# Designing a minibinder around a glycine–proline loop

A proline sits in a short loop between helices, beside a glycine and flanked by arginines. This is the site on our target, a YCII-related domain-containing protein from core chlorophytes.

Target sequence: MASAAAAPPPTKYFLLEYKYVPDILEKRGPFRAAHIEGAKKQAEAGKMVLGGAFGESPEGALFVFRDTTAEEVEKFVQADPYVQNGLVPSWKIKPYAVVVGPHA

Starting 88-residue minibinder: SAEEFRKKVPKFSEEDLVGYFANYVLDLRFSTSEKIRKAAVERIEALIEYAKKRPELRRRYLEYARKELEELGEEKGAFIIEFIRELQ

Predicted starting complex, target first:
């Protein structure tokens, strides 16, 4: 104990994955700008390092949060107009260990 | 199609119309699909045509378009400048 200085804990990251409804492209129009604005606010606060859609339709979205908690990520989900309007039937929040890349 | 979308425009709420305008501008910003980009232009034109006689709707489209132009800058936002001219 005496000679070991406590290292700061590693920055905590969370992975948020959305699954979209199959007709997301037809339904998202009224909500997309507000959805992106919410993600931009997280990025501006230093809380989101990556966010985007995946798959050709797209199938879903993936967001990488940092320096936050699962509870704060849950608040983002519940505030998202995509979620509020039924475009995201399921989503998952998982702790995420960053091993390589500019955020390691 | 553009014609089918144009027929639906009067049936949408003003809030939804602003959302659709923003959505298709974002398609032009982020999509690499020529098909998606062409459809977006056609649908924006339909939305602008409908807004010509509706000053509050036109104001809201302009507010969004100007915000996007400020973020993109004039070079990348040249397509937005054209829509702003049509809205004025």
């Amino acid at each position: 104990m005496a000679s070991a200085a406590a290292a700061p804990p590693p920055t905590k990251y969370f992975l948020l994955e959305y699954k979209y409804v199959p007709d997301i492209l037809e339904k998202r129009g009224p909500f997309r700008a507000a959805h992106i604005e919410g993600a931009k606010k997280q990025a501006e606060a230093g809380k989101m390092v990556l966010g985007g859609a995946f798959g050709e339709s797209p199938e879903g979205a993936l967001f990488v949060f940092r320096d936050t908690t699962a509870e704060e990520v849950e608040k983002f989900v519940q505030a998202d107009p995509y979620v509020q309007n039924g475009l995201v039937p399921s989503w998952k929040i998982k702790p995420y260990a960053v091993v390589v890349g500019p955020h390691a | 199609s553009a014609e089918e979308f144009r027929k639906k425009v009067p049936k949408f709420s003003e809030e939804d119309l602003v959302g659709y305008f923003a959505n298709y501008v974002l398609d032009l910003r982020f999509s690499t699909s020529e098909k998606i980009r062409k459809a977006a232009v056609e649908r924006i034109e339909a939305l602008i045509e409908y807004a010509k006689k509706r000053p509050e709707l036109r104001r809201r489209y302009l507010e969004y378009a100007r915000k996007e132009l400020e973020e993109l800058g004039e070079e990348k936002g040249a397509f937005i400048i054209e829509f702003i001219r049509e809205l004025q």

All structures and binding outcomes here are computational estimates, and none has been measured. Each candidate is compared with the template, the best design so far. Residues belong to the binder unless marked as the target's.

## The loop and its arginines

Q: How does Asp16→Pro + Tyr20→Ser + Asp27→Leu + Glu71→Gln affect predicted binding?

A: Decline. In the template, Asp16 and Tyr20 rest against the target's loop, Asp27 pairs with target Arg28 and Arg32, and Glu71 with target Lys40. The candidate gives up a ring and these charges, and cannot be placed reliably. No single change can be blamed.

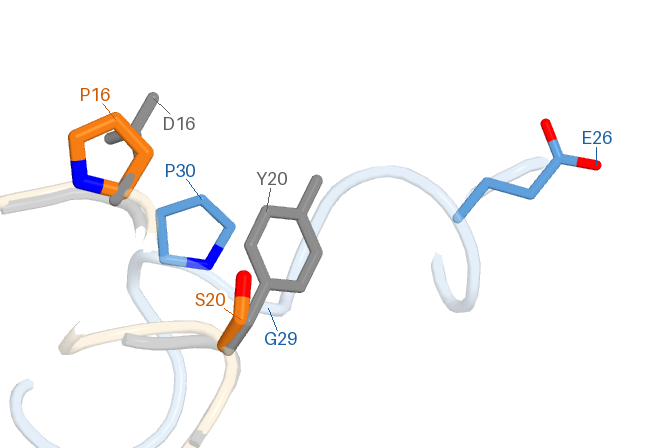
Tyr20→Ser and Asp16→Pro overlaid on the template's pose by target Glu26, Gly29 and Pro30, with old side chains gray, new ones orange and target residues blue. Throughout, dashed lines are the polar contacts of just the one model drawn; the text counts only contacts that most of the models share.

Q: Which way does Gly19→Ser + Tyr20→Ile shift affinity?

A: Downward, in the prediction. Tyr20 covers target Gly29 and Pro30, which Gly19 only grazes. Branched isoleucine may fit there less well than a flat ring, though the new pose is uncertain.

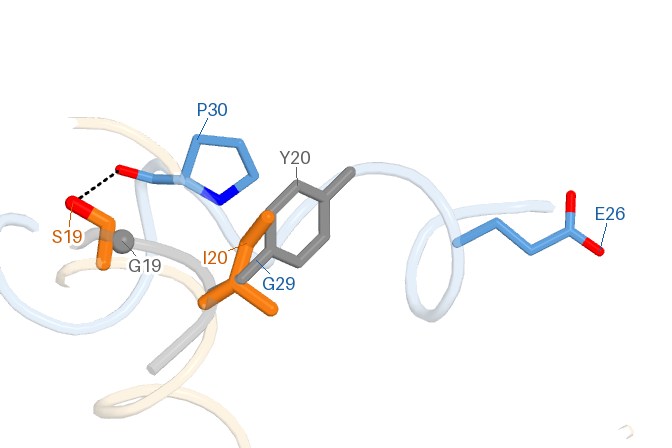
Tyr20→Ile and Gly19→Ser by target Glu26, Gly29 and Pro30.

Q: What does Tyr20→Ile + Ala22→Pro do to binding?

A: Predicted binding weakens, and no dependable pose emerges. The ring is lost again, and proline may distort the binder's second helix near target Ala33.

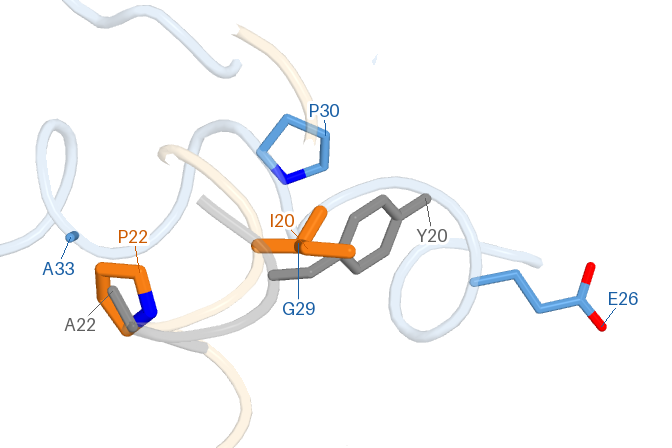
Tyr20→Ile and Ala22→Pro overlaid on the template's pose by target Glu26, Gly29, Pro30 and Ala33.

Q: Is Asp27→Gln a gain or a loss?

A: A predicted loss, with the binder's placement unresolved. Glutamine can hydrogen-bond but cannot replace the salt bridges to target Arg28 and Arg32, suggesting that the charge matters.

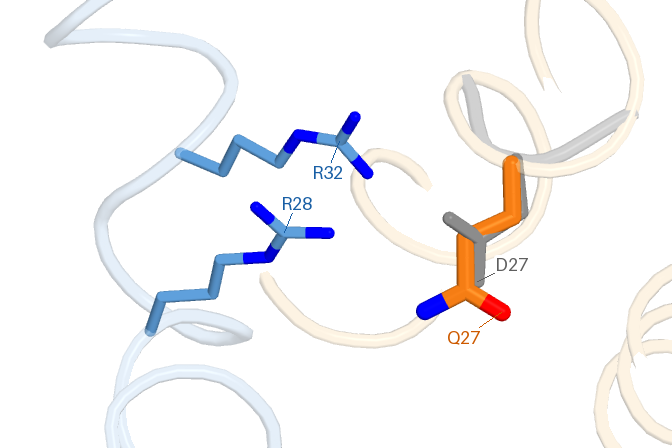
Asp27→Gln overlaid on the template's pose by target Arg28 and Arg32.

Q: In brief, what comes of Tyr20→Trp?

A: A large predicted improvement. Tryptophan keeps tyrosine's contacts with target Gly29 and Pro30 and extends to target Glu26 and Lys27. Glycine leaves backbone exposed and proline stacks well with aromatics, so the broader ring plausibly suits this surface. This becomes the template.

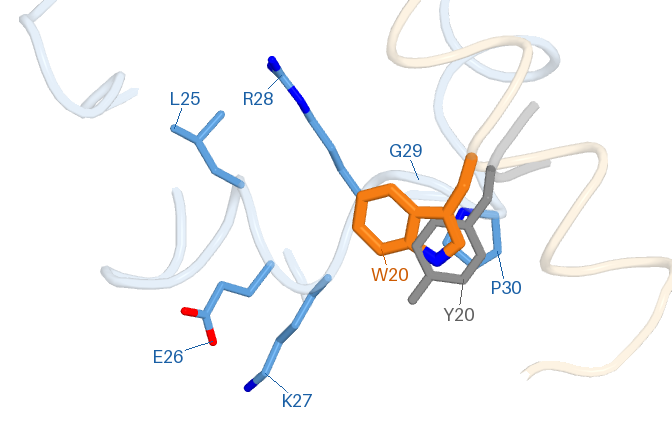
Tyr20→Trp by target Leu25 through Pro30.

## Along the target helix and back to the loop

Q: In which direction does Ala22→Arg move affinity?

A: Computed affinity drops. Arginine leans on target Ala33, which alanine only brushes, but Asp16 loses target Pro30. The extra bulk may nudge the binder out of position.

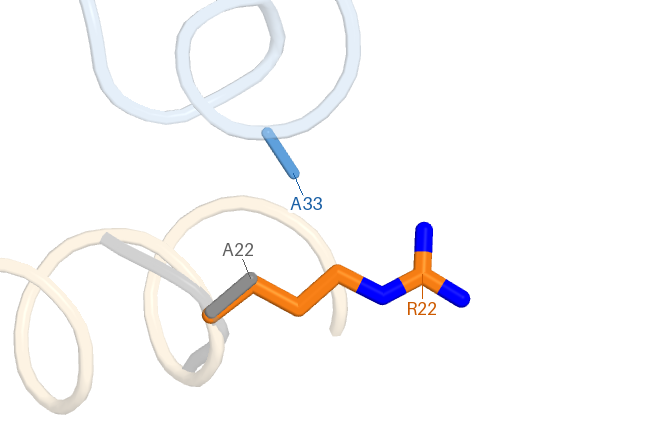
Ala22→Arg by target Ala33.

Q: What consequence does Glu71→Lys have?

A: Binding is expected to weaken. The salt bridge from the binder's fourth helix to target Lys40 gives way to neighboring positive charges, which probably repel.

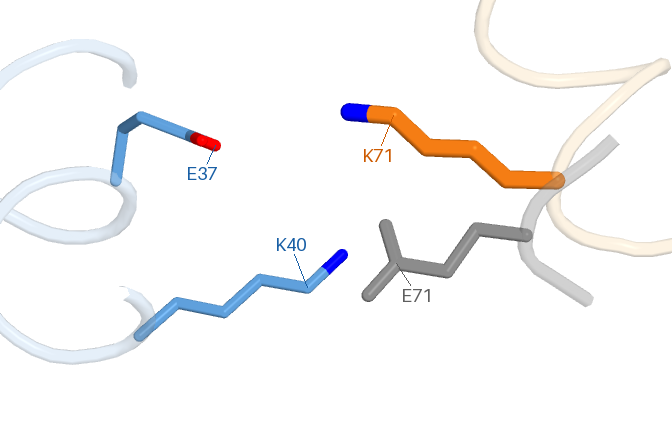
Glu71→Lys by target Glu37 and Lys40.

Q: Does binding gain or lose from Gly19→Leu + Leu26→Ile + Asp27→Asn + Phe30→Tyr?

A: It loses heavily, as modelled. Leu19 reaches target Pro30 while Asp16 leaves it, Ile26 gives up target Ala33, and Tyr30 only skims target Lys40. Asn27 trades the arginine salt bridges for hydrogen bonds, a likely contributor given the glutamine result.

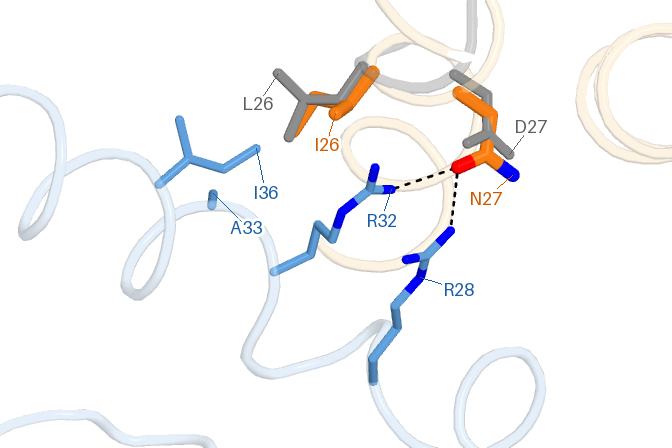
Leu26→Ile and Asp27→Asn by target Arg28, Arg32, Ala33 and Ile36.

Q: What is the short verdict on Gly19→Thr + Ala22→Glu?

A: A steep predicted decline. Thr19 meets target Pro30 and binder Ile36 finds target Leu25, but Asp16 loses its contact, and Glu22, like alanine, hardly reaches target Ala33. The helix may need small residues here to sit close.

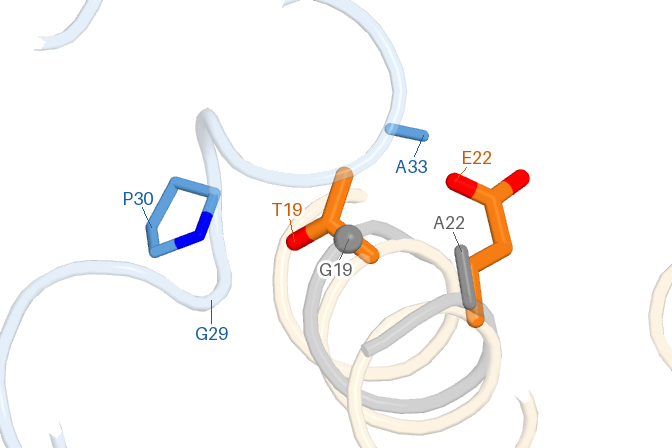
Gly19→Thr and Ala22→Glu by target Gly29, Pro30 and Ala33.

Q: Where does Ala2→Leu + Phe30→Tyr + Arg66→Lys + Glu74→Pro take affinity?

A: Upward, in the prediction. Tyr30 settles against hydrophobic target Ile36, which phenylalanine only grazes. The other positions have no lasting target contact before or after, so tyrosine is a plausible but unisolated cause. All four changes enter the template.

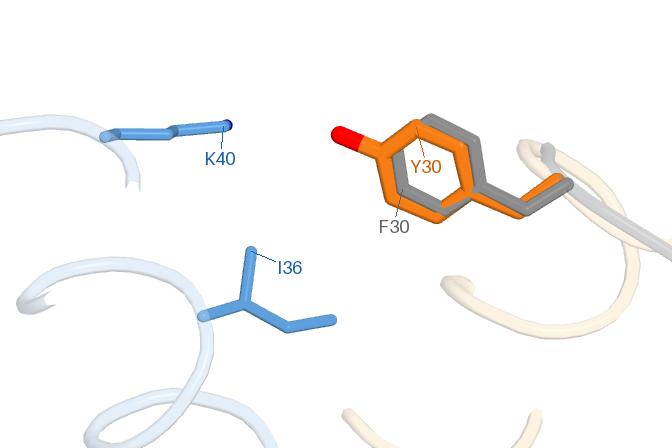
Phe30→Tyr by target Ile36 and Lys40.

Q: How does binding respond to Asn23→Gly?

A: Predicted binding becomes much weaker. Asn23 hydrogen-bonds to target Arg28 and Arg32 and nestles against target Gly29, while glycine keeps only faint contact and may also loosen the helix. Asp16's contact and Lys67's salt bridge to target Glu37 disappear too.

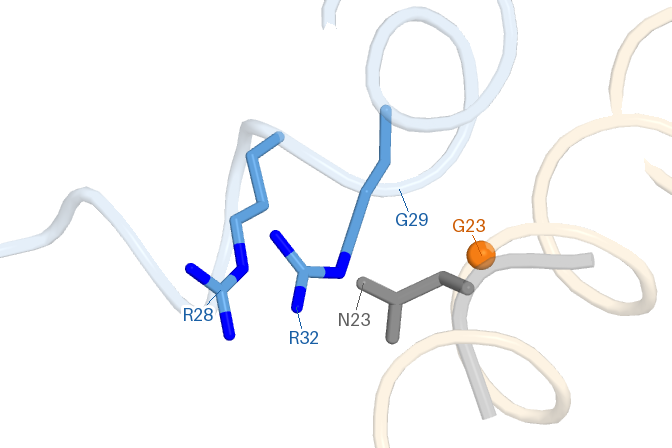
Asn23→Gly by target Arg28, Gly29 and Arg32.

Q: Would Gly19→Asp + Tyr64→Ser be a gain or a loss?

A: A computed loss. Asp19 meets target Pro30 as Asp16 leaves it, and Ser64 lacks tyrosine's light touch on target Ala33. Binder Ile36 gains target Leu25, but Leu26 loses target Ala33 and Lys67 its salt bridge, suggesting a shifted binder.

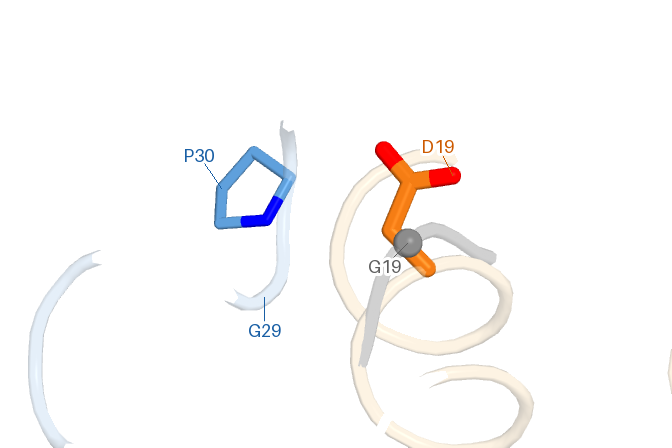
Gly19→Asp by target Gly29 and Pro30.

Q: Briefly, what follows from Gly19→Thr + Trp20→Leu?

A: A large predicted decline, with no trustworthy pose. Leucine probably cannot span target Glu26, Lys27, Gly29 and Pro30 as tryptophan does, though threonine may share the blame.

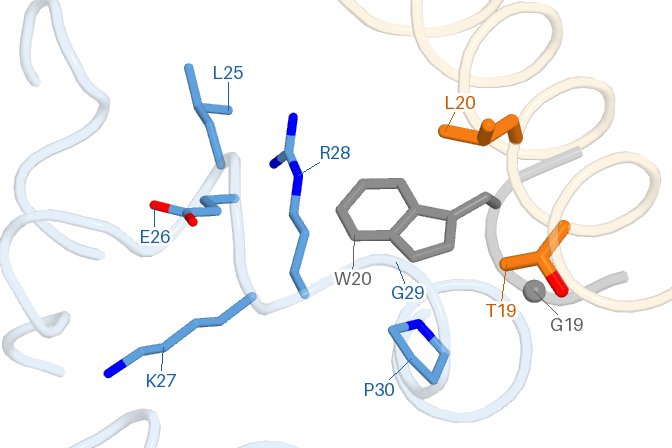
Trp20→Leu and Gly19→Thr by target Leu25 through Pro30.

## Both sides of the loop

Q: Which way does Tyr24→Gly + Thr32→Ile shift affinity?

A: Predicted affinity rises. Neither position has steady target contact before or after, so the effect appears indirect. Binder Ile36 now rests on target Leu25, Arg43 forms a salt bridge with target Glu26, and Glu71 no longer sits near the like-charged target Glu37. The binder's third helix may be settling closer. Both changes join the template.

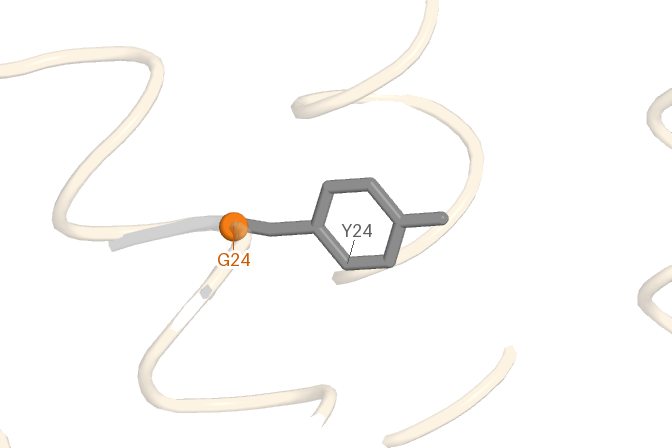
Tyr24→Gly, with no target residue near enough to show.

Q: What does Gly19→Glu + Ala22→Trp + Tyr30→Asn + Ile36→Tyr do to binding?

A: Modelled binding weakens sharply. The candidate replaces the side chains lying on target Ile36 and Leu25, and adds bulk facing target Pro30 and Ala33. Without a reliable pose, crowding is only a guess.

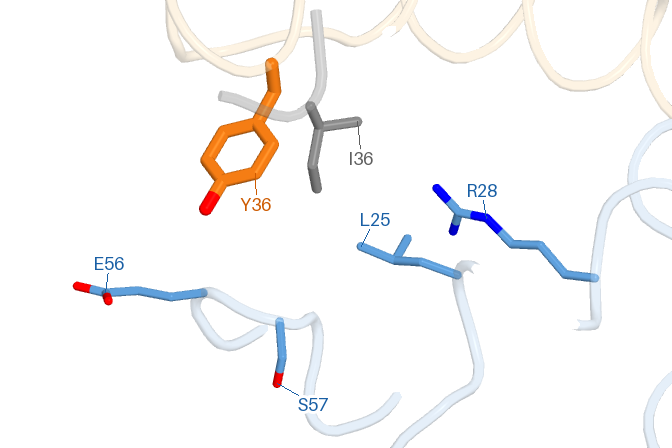
Binder Ile36→Tyr overlaid on the template's pose by target Leu25, Arg28, Glu56 and Ser57.

Q: Is Trp20→Asn + Leu26→Val + Asp27→Asn + Arg43→Ile a gain or a loss?

A: A large predicted loss, and the pose is uncertain. The ring over the loop goes, position 26 shortens, and the charges paired with target Glu26, Arg28 and Arg32 vanish. Any of these could contribute.

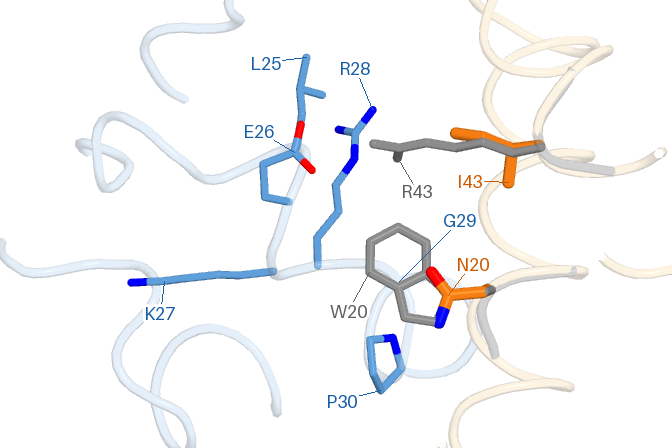
Trp20→Asn and Arg43→Ile overlaid on the template's pose by target Leu25 through Pro30.

Q: What is the effect of Trp20→Ala + Ala39→Glu?

A: A major computed decline. Ala20 holds none of tryptophan's contacts, Asp16 leaves target Pro30, and Asn23 loses target Arg28 and Gly29. Position 39 has no steady contact either way, so the likelier explanation is that tryptophan also helps seat its neighbors.

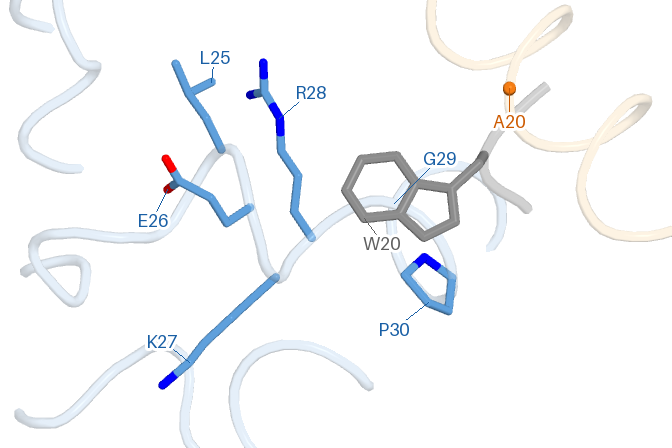
Trp20→Ala by target Leu25 through Pro30.

Q: In which direction does Leu26→Tyr move affinity?

A: Downward, by prediction. Both side chains lie against target Arg32, Ala33 and Ile36, so the contacts do not explain the difference. Leucine may simply fit better.

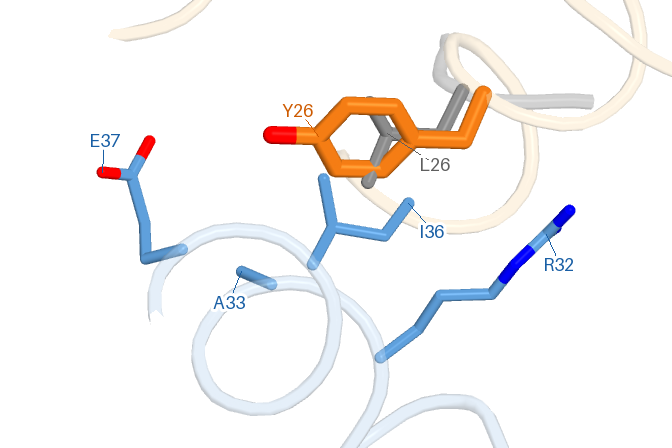
Leu26→Tyr by target Arg32, Ala33, Ile36 and Glu37.

Q: What consequence does Gly19→Pro + Gly24→Phe + Ile36→Thr + Pro74→Ser have?

A: Binding is expected to be far weaker. Pro19 contacts target Pro30 but may strain its own helix, and the smaller, polar Thr36 scarcely reaches target Leu25. Asp16's contact, Asn23's hydrogen bond to target Arg28 and Arg43's salt bridge are lost. Positions 24 and 74 still make no lasting contact.

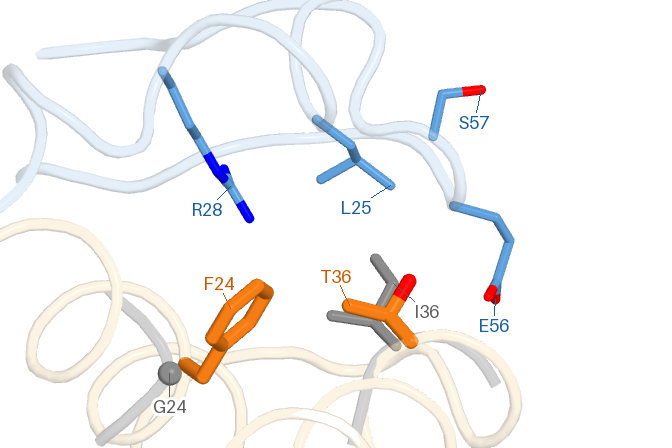
Binder Ile36→Thr and Gly24→Phe by target Leu25, Arg28, Glu56 and Ser57.

## The whole interface

The best design carries Ala2→Leu + Tyr20→Trp + Tyr24→Gly + Phe30→Tyr + Thr32→Ile + Arg66→Lys + Glu74→Pro. Its interface is modelled with confidence, and its predicted binding is far better than the starting design's.

Final sequence: SLEEFRKKVPKFSEEDLVGWFANGVLDLRYSISEKIRKAAVERIEALIEYAKKRPELRRRYLEYAKKELEELGPEKGAFIIEFIRELQ

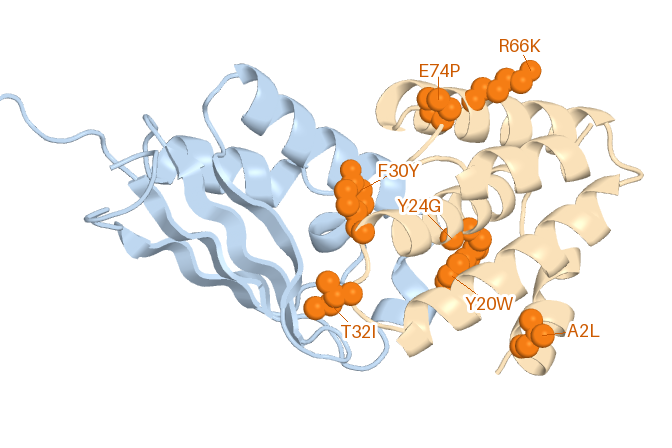
The final complex, with the target pale blue, the binder pale orange and side chains that differ from the start as orange spheres.

The predictions favor a binder whose second helix carries the interface. Tryptophan at 20 covers the target's loop alongside Asp16, while hydrogen-bonding Asn23 and negatively charged Asp27 engage target Arg28 and Arg32. Leucine suits position 26, and glutamate at 71 complements target Lys40. Less certainly, because they arise in combined changes, the predictions also favor Tyr30 on target Ile36, binder Ile36 on target Leu25, and Arg43 paired with target Glu26.

They argue against a smaller side chain at 20, glycine at 23, tyrosine at 26, a neutral residue at 27 and a positive one at 71. They also favor keeping Ala22 and Gly19 small, although Gly19 is only ever changed together with other residues.